# Designing an antibody Fv against an excisionase family protein

The target is an excisionase family DNA-binding protein from Bacteria candidate phyla, possibly a single domain of it: MATAKPHKVLAAGDVAKLLGVSYQYIDKLAQEGKLPFQQTSSGRIFLEEDVMAFKRKRDQKAKRDPRIKLRRRAKQG

The starting binder is an antibody Fv: VH: QVQLVQSGAEVRKPGASVKVSCKASGDTSSIYFISWVRQAPGQGLEWMGSILMTLGLPAYAQKFQGRVTITADESTSTAYMELSSLRSEDTAIYYCARFELTPRKMDSWGKGTLVTVSS VL: DIQMTQSPSTLSASIGDRVTITCRASEGISKLVAWYQQKPGKAPKLLIYKASNLQSGAPSRFSGSGSGTDFTLTISSLQPDDFATYYCQQTFNGPATFGGGTKLEIK

Modelled complex:
Amino acid sequence: MATAKPHKVLAAGDVAKLLGVSYQYIDKLAQEGKLPFQQTSSGRIFLEEDVMAFKRKRDQKAKRDPRIKLRRRAKQG
Amino acid sequence: QVQLVQSGAEVRKPGASVKVSCKASGDTSSIYFISWVRQAPGQGLEWMGSILMTLGLPAYAQKFQGRVTITADESTSTAYMELSSLRSEDTAIYYCARFELTPRKMDSWGKGTLVTVSS
Amino acid sequence: DIQMTQSPSTLSASIGDRVTITCRASEGISKLVAWYQQKPGKAPKLLIYKASNLQSGAPSRFSGSGSGTDFTLTISSLQPDDFATYYCQQTFNGPATFGGGTKLEIK
Repeated sequence: MATAKPHKVLAAGDVAKLLGVSYQYIDKLAQEGKLPFQQTSSGRIFLEEDVMAFKRKRDQKAKRDPRIKLRRRAKQG
Repeated sequence: QVQLVQSGAEVRKPGASVKVSCKASGDTSSIYFISWVRQAPGQGLEWMGSILMTLGLPAYAQKFQGRVTITADESTSTAYMELSSLRSEDTAIYYCARFELTPRKMDSWGKGTLVTVSS
Repeated sequence: DIQMTQSPSTLSASIGDRVTITCRASEGISKLVAWYQQKPGKAPKLLIYKASNLQSGAPSRFSGSGSGTDFTLTISSLQPDDFATYYCQQTFNGPATFGGGTKLEIK
């Protein structure tokens, strides 16, 4: 058997802290299918790996929003 | 390798309950769920619910909420599915399957348990 | 709930044919789809996970593709052993919704 590290499972509150958003926003992301989860009797659980992937995509998109670049050009021109 | 051994076939009358077991053996080093999937004669696969084995936390499909109870005994690596208020349309093969969160695959299935509900 | 719409429901094909089966998710699910083969009287067998990863032991003639909402399973050259029913499954929010199935029959 190859060595494997345990994967961390997060509750919605932990995800909210990690992403810097409200608990209600995590529920919205889950309901809209934007953040993978598994429903349990104690609420939604998330894999930390999936949450970190979402965070990286969000942070990269915020830096490269084409609408911000297009607005700057339109004001100058 | 993981093997899933299910309990034997059951016959029940309408209104009764049935409880099916699923024992996992082999490598348990990853986070996984035991999922329950049924298949009525000539029909497709229908997910009923699952349980996170390490925490004993179940999840249920909306259709089965209130009739199905999924539990786990982590010390024996065994999951149980109990379906109550049985009807003839509950006649099906009930599979358990192991879902691994990483890499998010369901590659180990039990052989199925036939549950027949007849008057 | 995320619904998986699978097509066609029945497909007739000959040995040697290239076969394509499709699955559409009601919402974006990234690449988190699995494909299964099921023969009569047997449990489903995993073929593809995360859209395009071939399960260990699955024949290399099976491949998967797609992202977002549209996914395909392809058999490059159909063999006698491939006549079966195929299911897709979304694994985006855990192991849940299956497609309705595609029965692959000999022509």

The site consists of target loop residues H7, V9, P36 through S42, I45 and L47, plus the helical E49 and D50. Binder residues always carry the label heavy or light, while unlabelled residues belong to the target. Numbering is sequential along each chain and follows no antibody scheme.

Every structure and effect on binding here is computed, not measured. Each candidate is compared with the reference, meaning the best design so far. The first reference is the starting Fv, which the prediction cannot place reliably on the target.

1. Problem: What does heavy T102K, in CDR-H3, do? Solution: It comes out ahead in the prediction and becomes the reference. The Fv now has a defined position, with heavy K102 lying against L47 and E49 and forming salt bridges to E49 and D50. Lysine probably suits this spot because its long hydrocarbon stem can cover the leucine while its charged tip reaches the acidic pair.

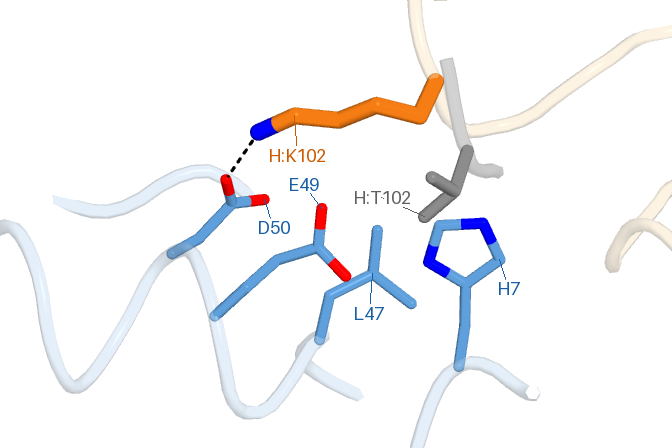
Heavy T102K beside H7, L47, E49 and D50, with the old side chain in gray, the new one in orange and target residues in blue. Each close-up shows one of several predicted models, with close polar atoms joined by dashes; only those that persist from model to model count as bonds in the text.

2. Problem: How does heavy F99L, also in CDR-H3, fare? Solution: The prediction puts it behind, so it is dropped. Heavy F99 only grazes Q38, yet with leucine the Fv loses its reliable placement. The aromatic ring may support the shape of the loop more than it grips the target.

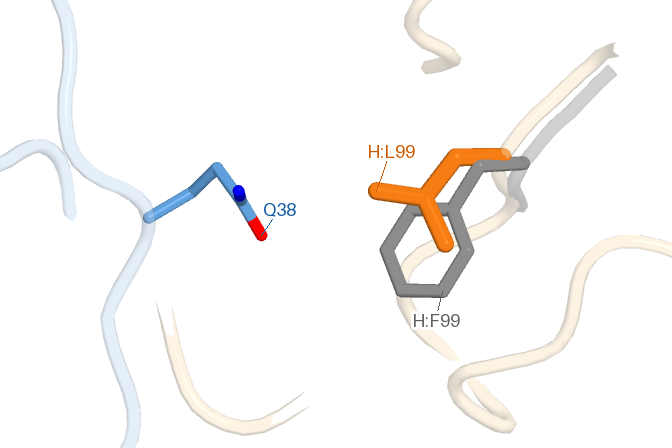
Heavy F99L, shown with target Q38.

3. Problem: What follows from heavy T54I in CDR-H2? Solution: The candidate comes out about level in the prediction, and the reference stands. Neither threonine nor the more hydrophobic isoleucine keeps a consistent contact with the target, which plausibly explains the indifference.

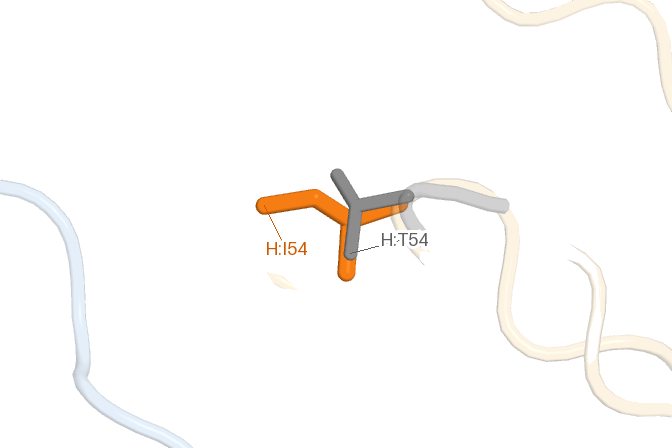
Heavy T54I, with no target residue near enough to draw.

4. Problem: Where does heavy F33T, in CDR-H1, land? Solution: It lands ahead in the prediction and is carried forward. The small, polar threonine rests against Q38, as the ring did. Elsewhere, light N93 loses its packing and its backbone hydrogen bond with Q39. These contacts do not explain the gain.

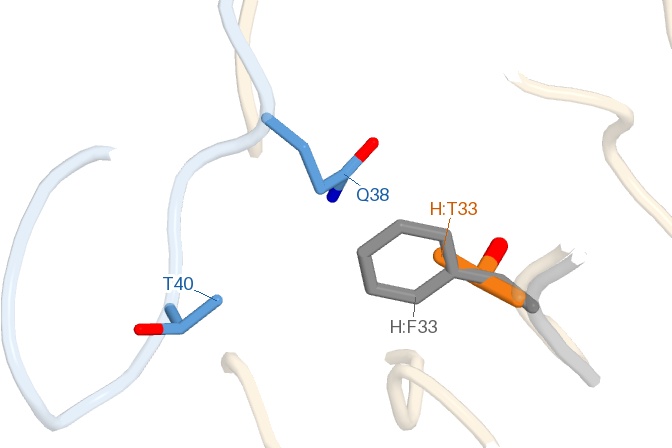
Heavy F33T next to target Q38 and T40.

5. Problem: What happens with heavy I31F + heavy L55I + heavy F99H, one mutation in each heavy CDR? Solution: This set falls far behind in the prediction and is discarded. In the reference, heavy I31 sits against H7 and L47, heavy L55 brushes V9, and heavy F99 brushes Q38. The candidate has no dependable placement. A bulky ring might crowd the H7 and L47 patch, but no single mutation can be blamed.

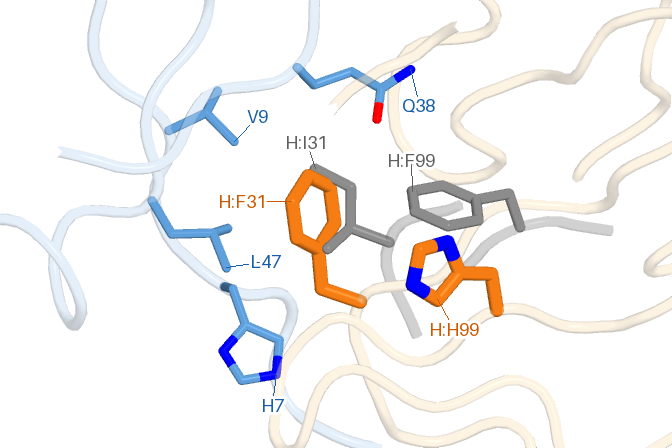
Heavy I31F and heavy F99H among target H7, V9, Q38 and L47.

6. Problem: How about heavy L52R + heavy L101I + light N93D, spanning CDR-H2, CDR-H3 and CDR-L3? Solution: The prediction leaves it far behind, and the reference is unchanged. Beforehand, heavy L52 leans on I45, heavy L101 on Q38 and L47, and light N93 on F37. Afterward, the model cannot settle on a complex. Two new charges beside hydrophobic target residues are a plausible cause, though the three effects are not separated here.

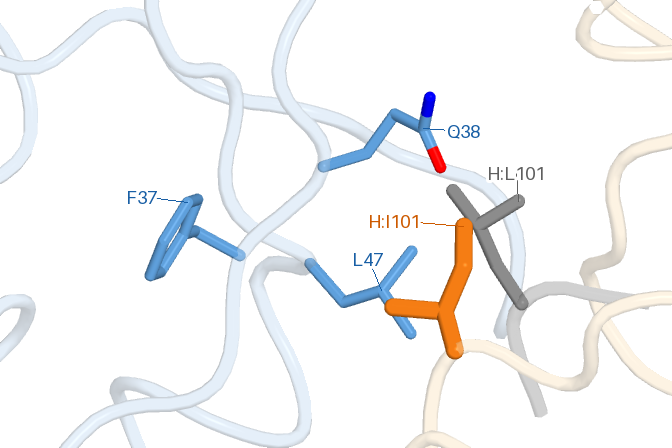
Heavy L101I with target F37, Q38 and L47.

7. Problem: What is the effect of light S30E in CDR-L1? Solution: It comes out behind in the prediction, so serine stays. Light S30 skims G33, whereas glutamate skims both G33 and K34 without forming a salt bridge. Light F92 also loses its contact with Q31. Placing an acid near a lysine is evidently not enough to produce a useful pair.

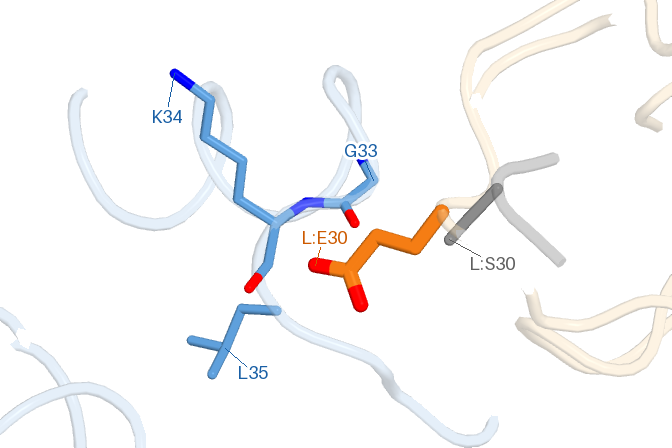
Light S30E near target G33, K34 and L35.

8. Problem: How does heavy T33F + heavy F99Y + heavy L101I compare? Solution: The trio moves ahead in the prediction and becomes the reference, restoring the original heavy F33. Each position keeps its partners: heavy F33 meets Q38, heavy Y99 grazes it, and heavy I101 lies against Q38 and L47. Light N93 leaves F37 and regains its packing and backbone hydrogen bond with Q39, while heavy L52 parts from I45. A subtly better fit around Q38 seems likely, but this comparison alone credits no individual mutation.

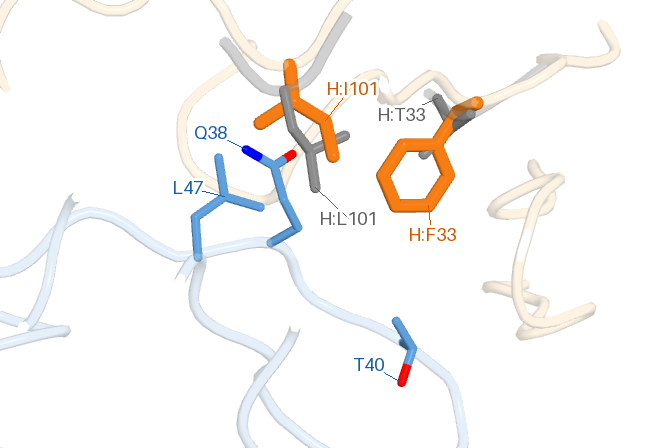
Heavy L101I and heavy T33F around target Q38, T40 and L47.

9. Problem: What comes of heavy S29F + light S30E + light N93S? Solution: The candidate ends up behind in the prediction and is not kept. Two previously unengaged positions reach the target, with heavy F29 in CDR-H1 resting on P6 and light E30 brushing F37. Light S93, however, only skims Q38 and Q39 and lacks the backbone bond to Q39.

Elsewhere, heavy I31 gains V9, heavy L57 gains S42, and heavy R104 hydrogen-bonds to Q38. Heavy L55 loses V9, light F92 loses Q31, and the bond between the backbones of heavy P58 and target S41 disappears. With so much rearranged, the cause is unclear.

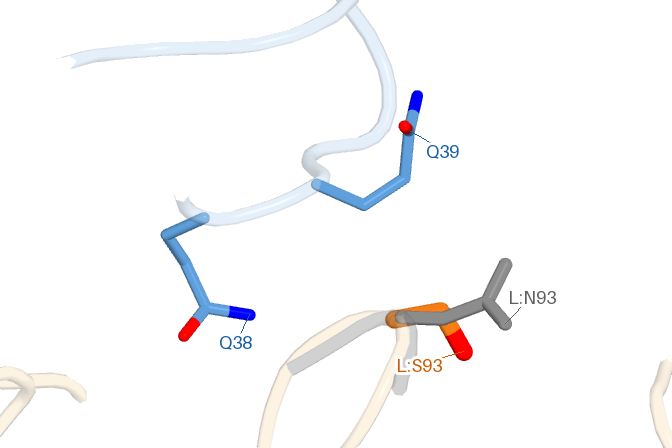
Light N93S with target Q38 and Q39, the old binder overlaid on the new pose.

10. Problem: What does light S30E do alone on the present reference? Solution: It drops far behind in the prediction and is set aside again. Neither side chain holds a target contact, so the effect is presumably indirect. Heavy I31 picks up V9 and heavy R104 bonds to Q38, but heavy L57 leaves T40, light F92 leaves Q31, and heavy P58 loses its bond to the S41 backbone. The milder setback in candidate 9 suggests that the accompanying mutations offset some of the cost.

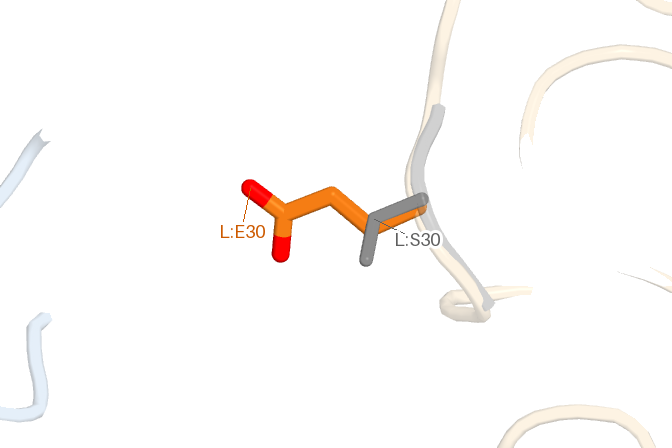
Light S30E, with the old binder overlaid on the new pose and no target residue close enough to draw.

11. Problem: How does the design respond to heavy I31Q in CDR-H1? Solution: The prediction places it behind, and isoleucine remains. Glutamine keeps the contacts with H7 and L47, adds V9, and hydrogen-bonds to the backbone of H7. Extra contacts need not mean a better design: burying a polar amide beside valine and leucine may cost more than the new bond returns.

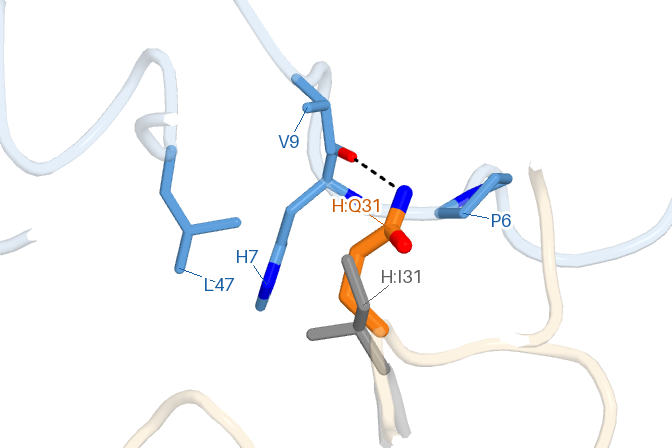
Heavy I31Q alongside target P6, H7, V9 and L47.

12. Problem: And heavy R104H, in CDR-H3? Solution: This one comes out behind in the prediction, so arginine is retained. Heavy R104 hydrogen-bonds to the backbone of F37, while the shorter histidine bonds to Q38 instead. Heavy Y99 also bonds to Q38, heavy I31 gains V9, and heavy L57 shifts from T40 to S42. Heavy P58 loses its S41 backbone bond, and light F92 loses Q31. Arginine's reach to F37 may be what histidine cannot replace.

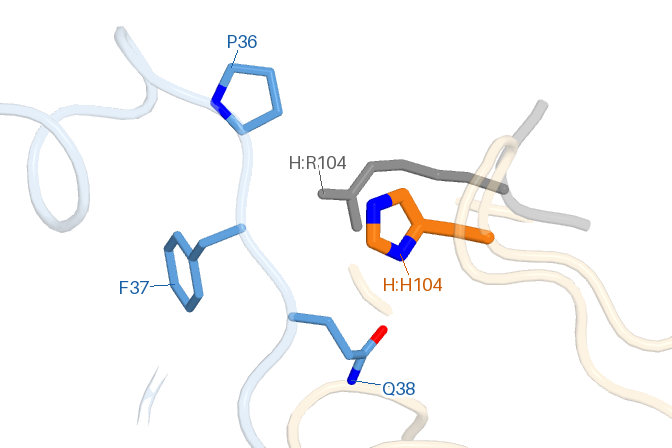
Heavy R104H beside target P36, F37 and Q38.

13. Problem: Where does heavy I31F + heavy L55R + heavy I101P finish? Solution: It finishes far behind in the prediction and is dropped. The original side chains together cover H7, V9, Q38 and L47, and their replacements yield no trustworthy complex. Added bulk, a charge beside V9 and a proline constraining CDR-H3 are all suspects. Heavy I31F also appears in candidate 5, but neither case isolates it.

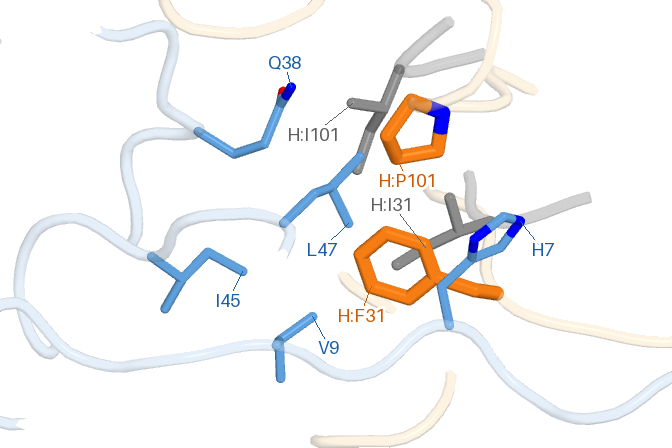
Heavy I31F and heavy I101P with target H7, V9, Q38, I45 and L47.

14. Problem: What if heavy I101L returns this CDR-H3 position to leucine? Solution: The candidate comes out far behind in the prediction, and isoleucine stays. Both isomers contact Q38 and L47, and light N93 even gains F37, so the contacts offer little explanation. Isoleucine's branching near the backbone may shape the loop or fit the surface better. This reversal isolates one part of candidate 8 and shows that heavy I101 matters in this setting.

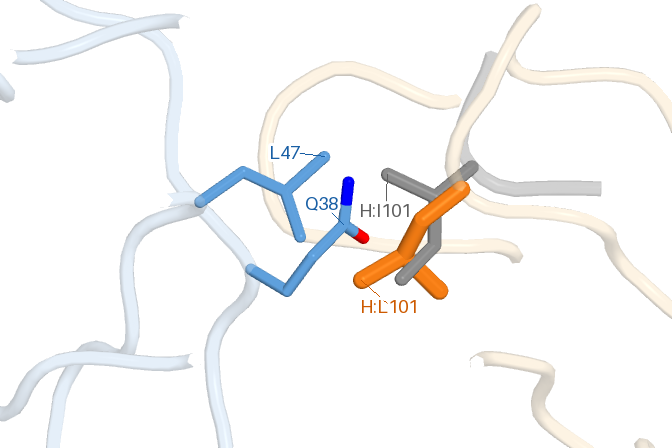
Heavy I101L against target Q38 and L47.

15. Problem: How does heavy L55V, in CDR-H2, turn out? Solution: The prediction has it far behind, leaving the reference intact. Heavy L55 nestles against V9, whereas valine, one carbon shorter, scarcely reaches it. The position appears to need enough length to close this hydrophobic contact.

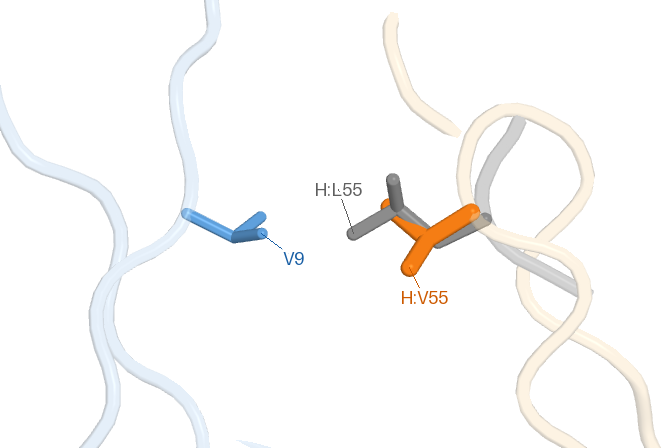
Heavy L55V opposite target V9.

16. Problem: What results from heavy P103R + light T91L + light A96G, in CDR-H3 and CDR-L3? Solution: The combination comes out ahead in the prediction and becomes the reference. None of the old residues holds a target contact, and neither does heavy R103 or light G96. Light L91, however, hydrogen-bonds to Q38 through its backbone. Heavy Y99 and heavy R104 also gain bonds to Q38, and heavy I31 adds V9. The loops may have resettled around Q38, though no one mutation can claim the credit.

Heavy L57 loses T40, light F92 loses Q31, and heavy P58 loses its bond to the S41 backbone. Candidates 10 and 12 share these losses, so the losses alone do not decide an outcome.

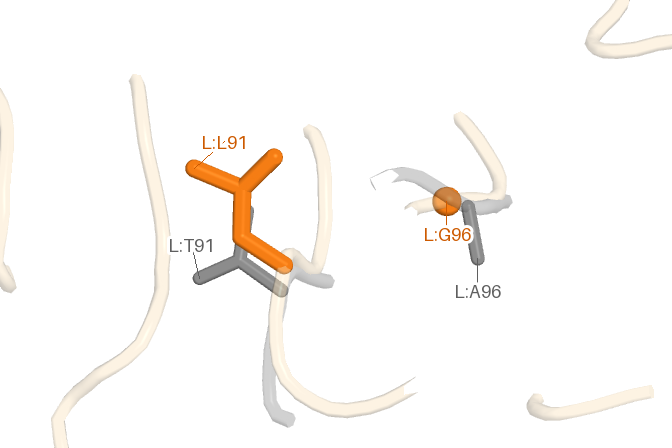
Light T91L and light A96G, with the old binder overlaid on the new pose and no target residue within drawing range.

Candidate 16 is the best design overall, far ahead of the start in the prediction, with moderate confidence in its modelled interface. It carries heavy F99Y + heavy L101I + heavy T102K + heavy P103R + light T91L + light A96G.

Its sequence is: VH: QVQLVQSGAEVRKPGASVKVSCKASGDTSSIYFISWVRQAPGQGLEWMGSILMTLGLPAYAQKFQGRVTITADESTSTAYMELSSLRSEDTAIYYCARYEIKRRKMDSWGKGTLVTVSS VL: DIQMTQSPSTLSASIGDRVTITCRASEGISKLVAWYQQKPGKAPKLLIYKASNLQSGAPSRFSGSGSGTDFTLTISSLQPDDFATYYCQQLFNGPGTFGGGTKLEIK

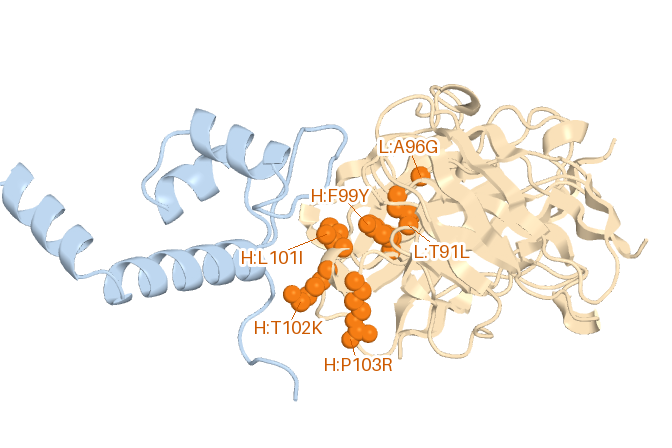
The whole final complex, with the target in pale blue, the binder in pale orange and side chains that differ from the start as orange spheres.

What does this target want from a binder? The predictions favor surrounding Q38 with both packing and hydrogen bonds. Heavy F33 and heavy I101 supply the packing, while heavy Y99, heavy R104 and the backbones of light L91 and light F92 supply the bonds. Among the residues tried, the preferences are isoleucine at heavy 101, phenylalanine or tyrosine at heavy 99, and arginine at heavy 104, which also reaches the F37 backbone. Heavy 33 looks more tolerant, since both threonine and phenylalanine appear in improved designs.

Nearby, the predictions favor a long, positive lysine at heavy 102 for E49 and D50, and a hydrophobic isoleucine at heavy 31 for H7, V9 and L47. Leucine beats valine at heavy 55, although it is not among the final design's main contacts. Light F92 and light N93 cover the F37 and Q39 side, heavy L57 meets S42, and the heavy P58 backbone still finds a hydrogen bond to S41.

The predictions disfavor glutamate at light 30, glutamine at heavy 31, leucine at heavy 99 and histidine at heavy 104. Charges beside hydrophobic target residues also look risky, though that evidence comes only from combined mutations. Even conservative swaps deserve caution at heavy 55 and heavy 101, where a small change in shape carries a large predicted cost.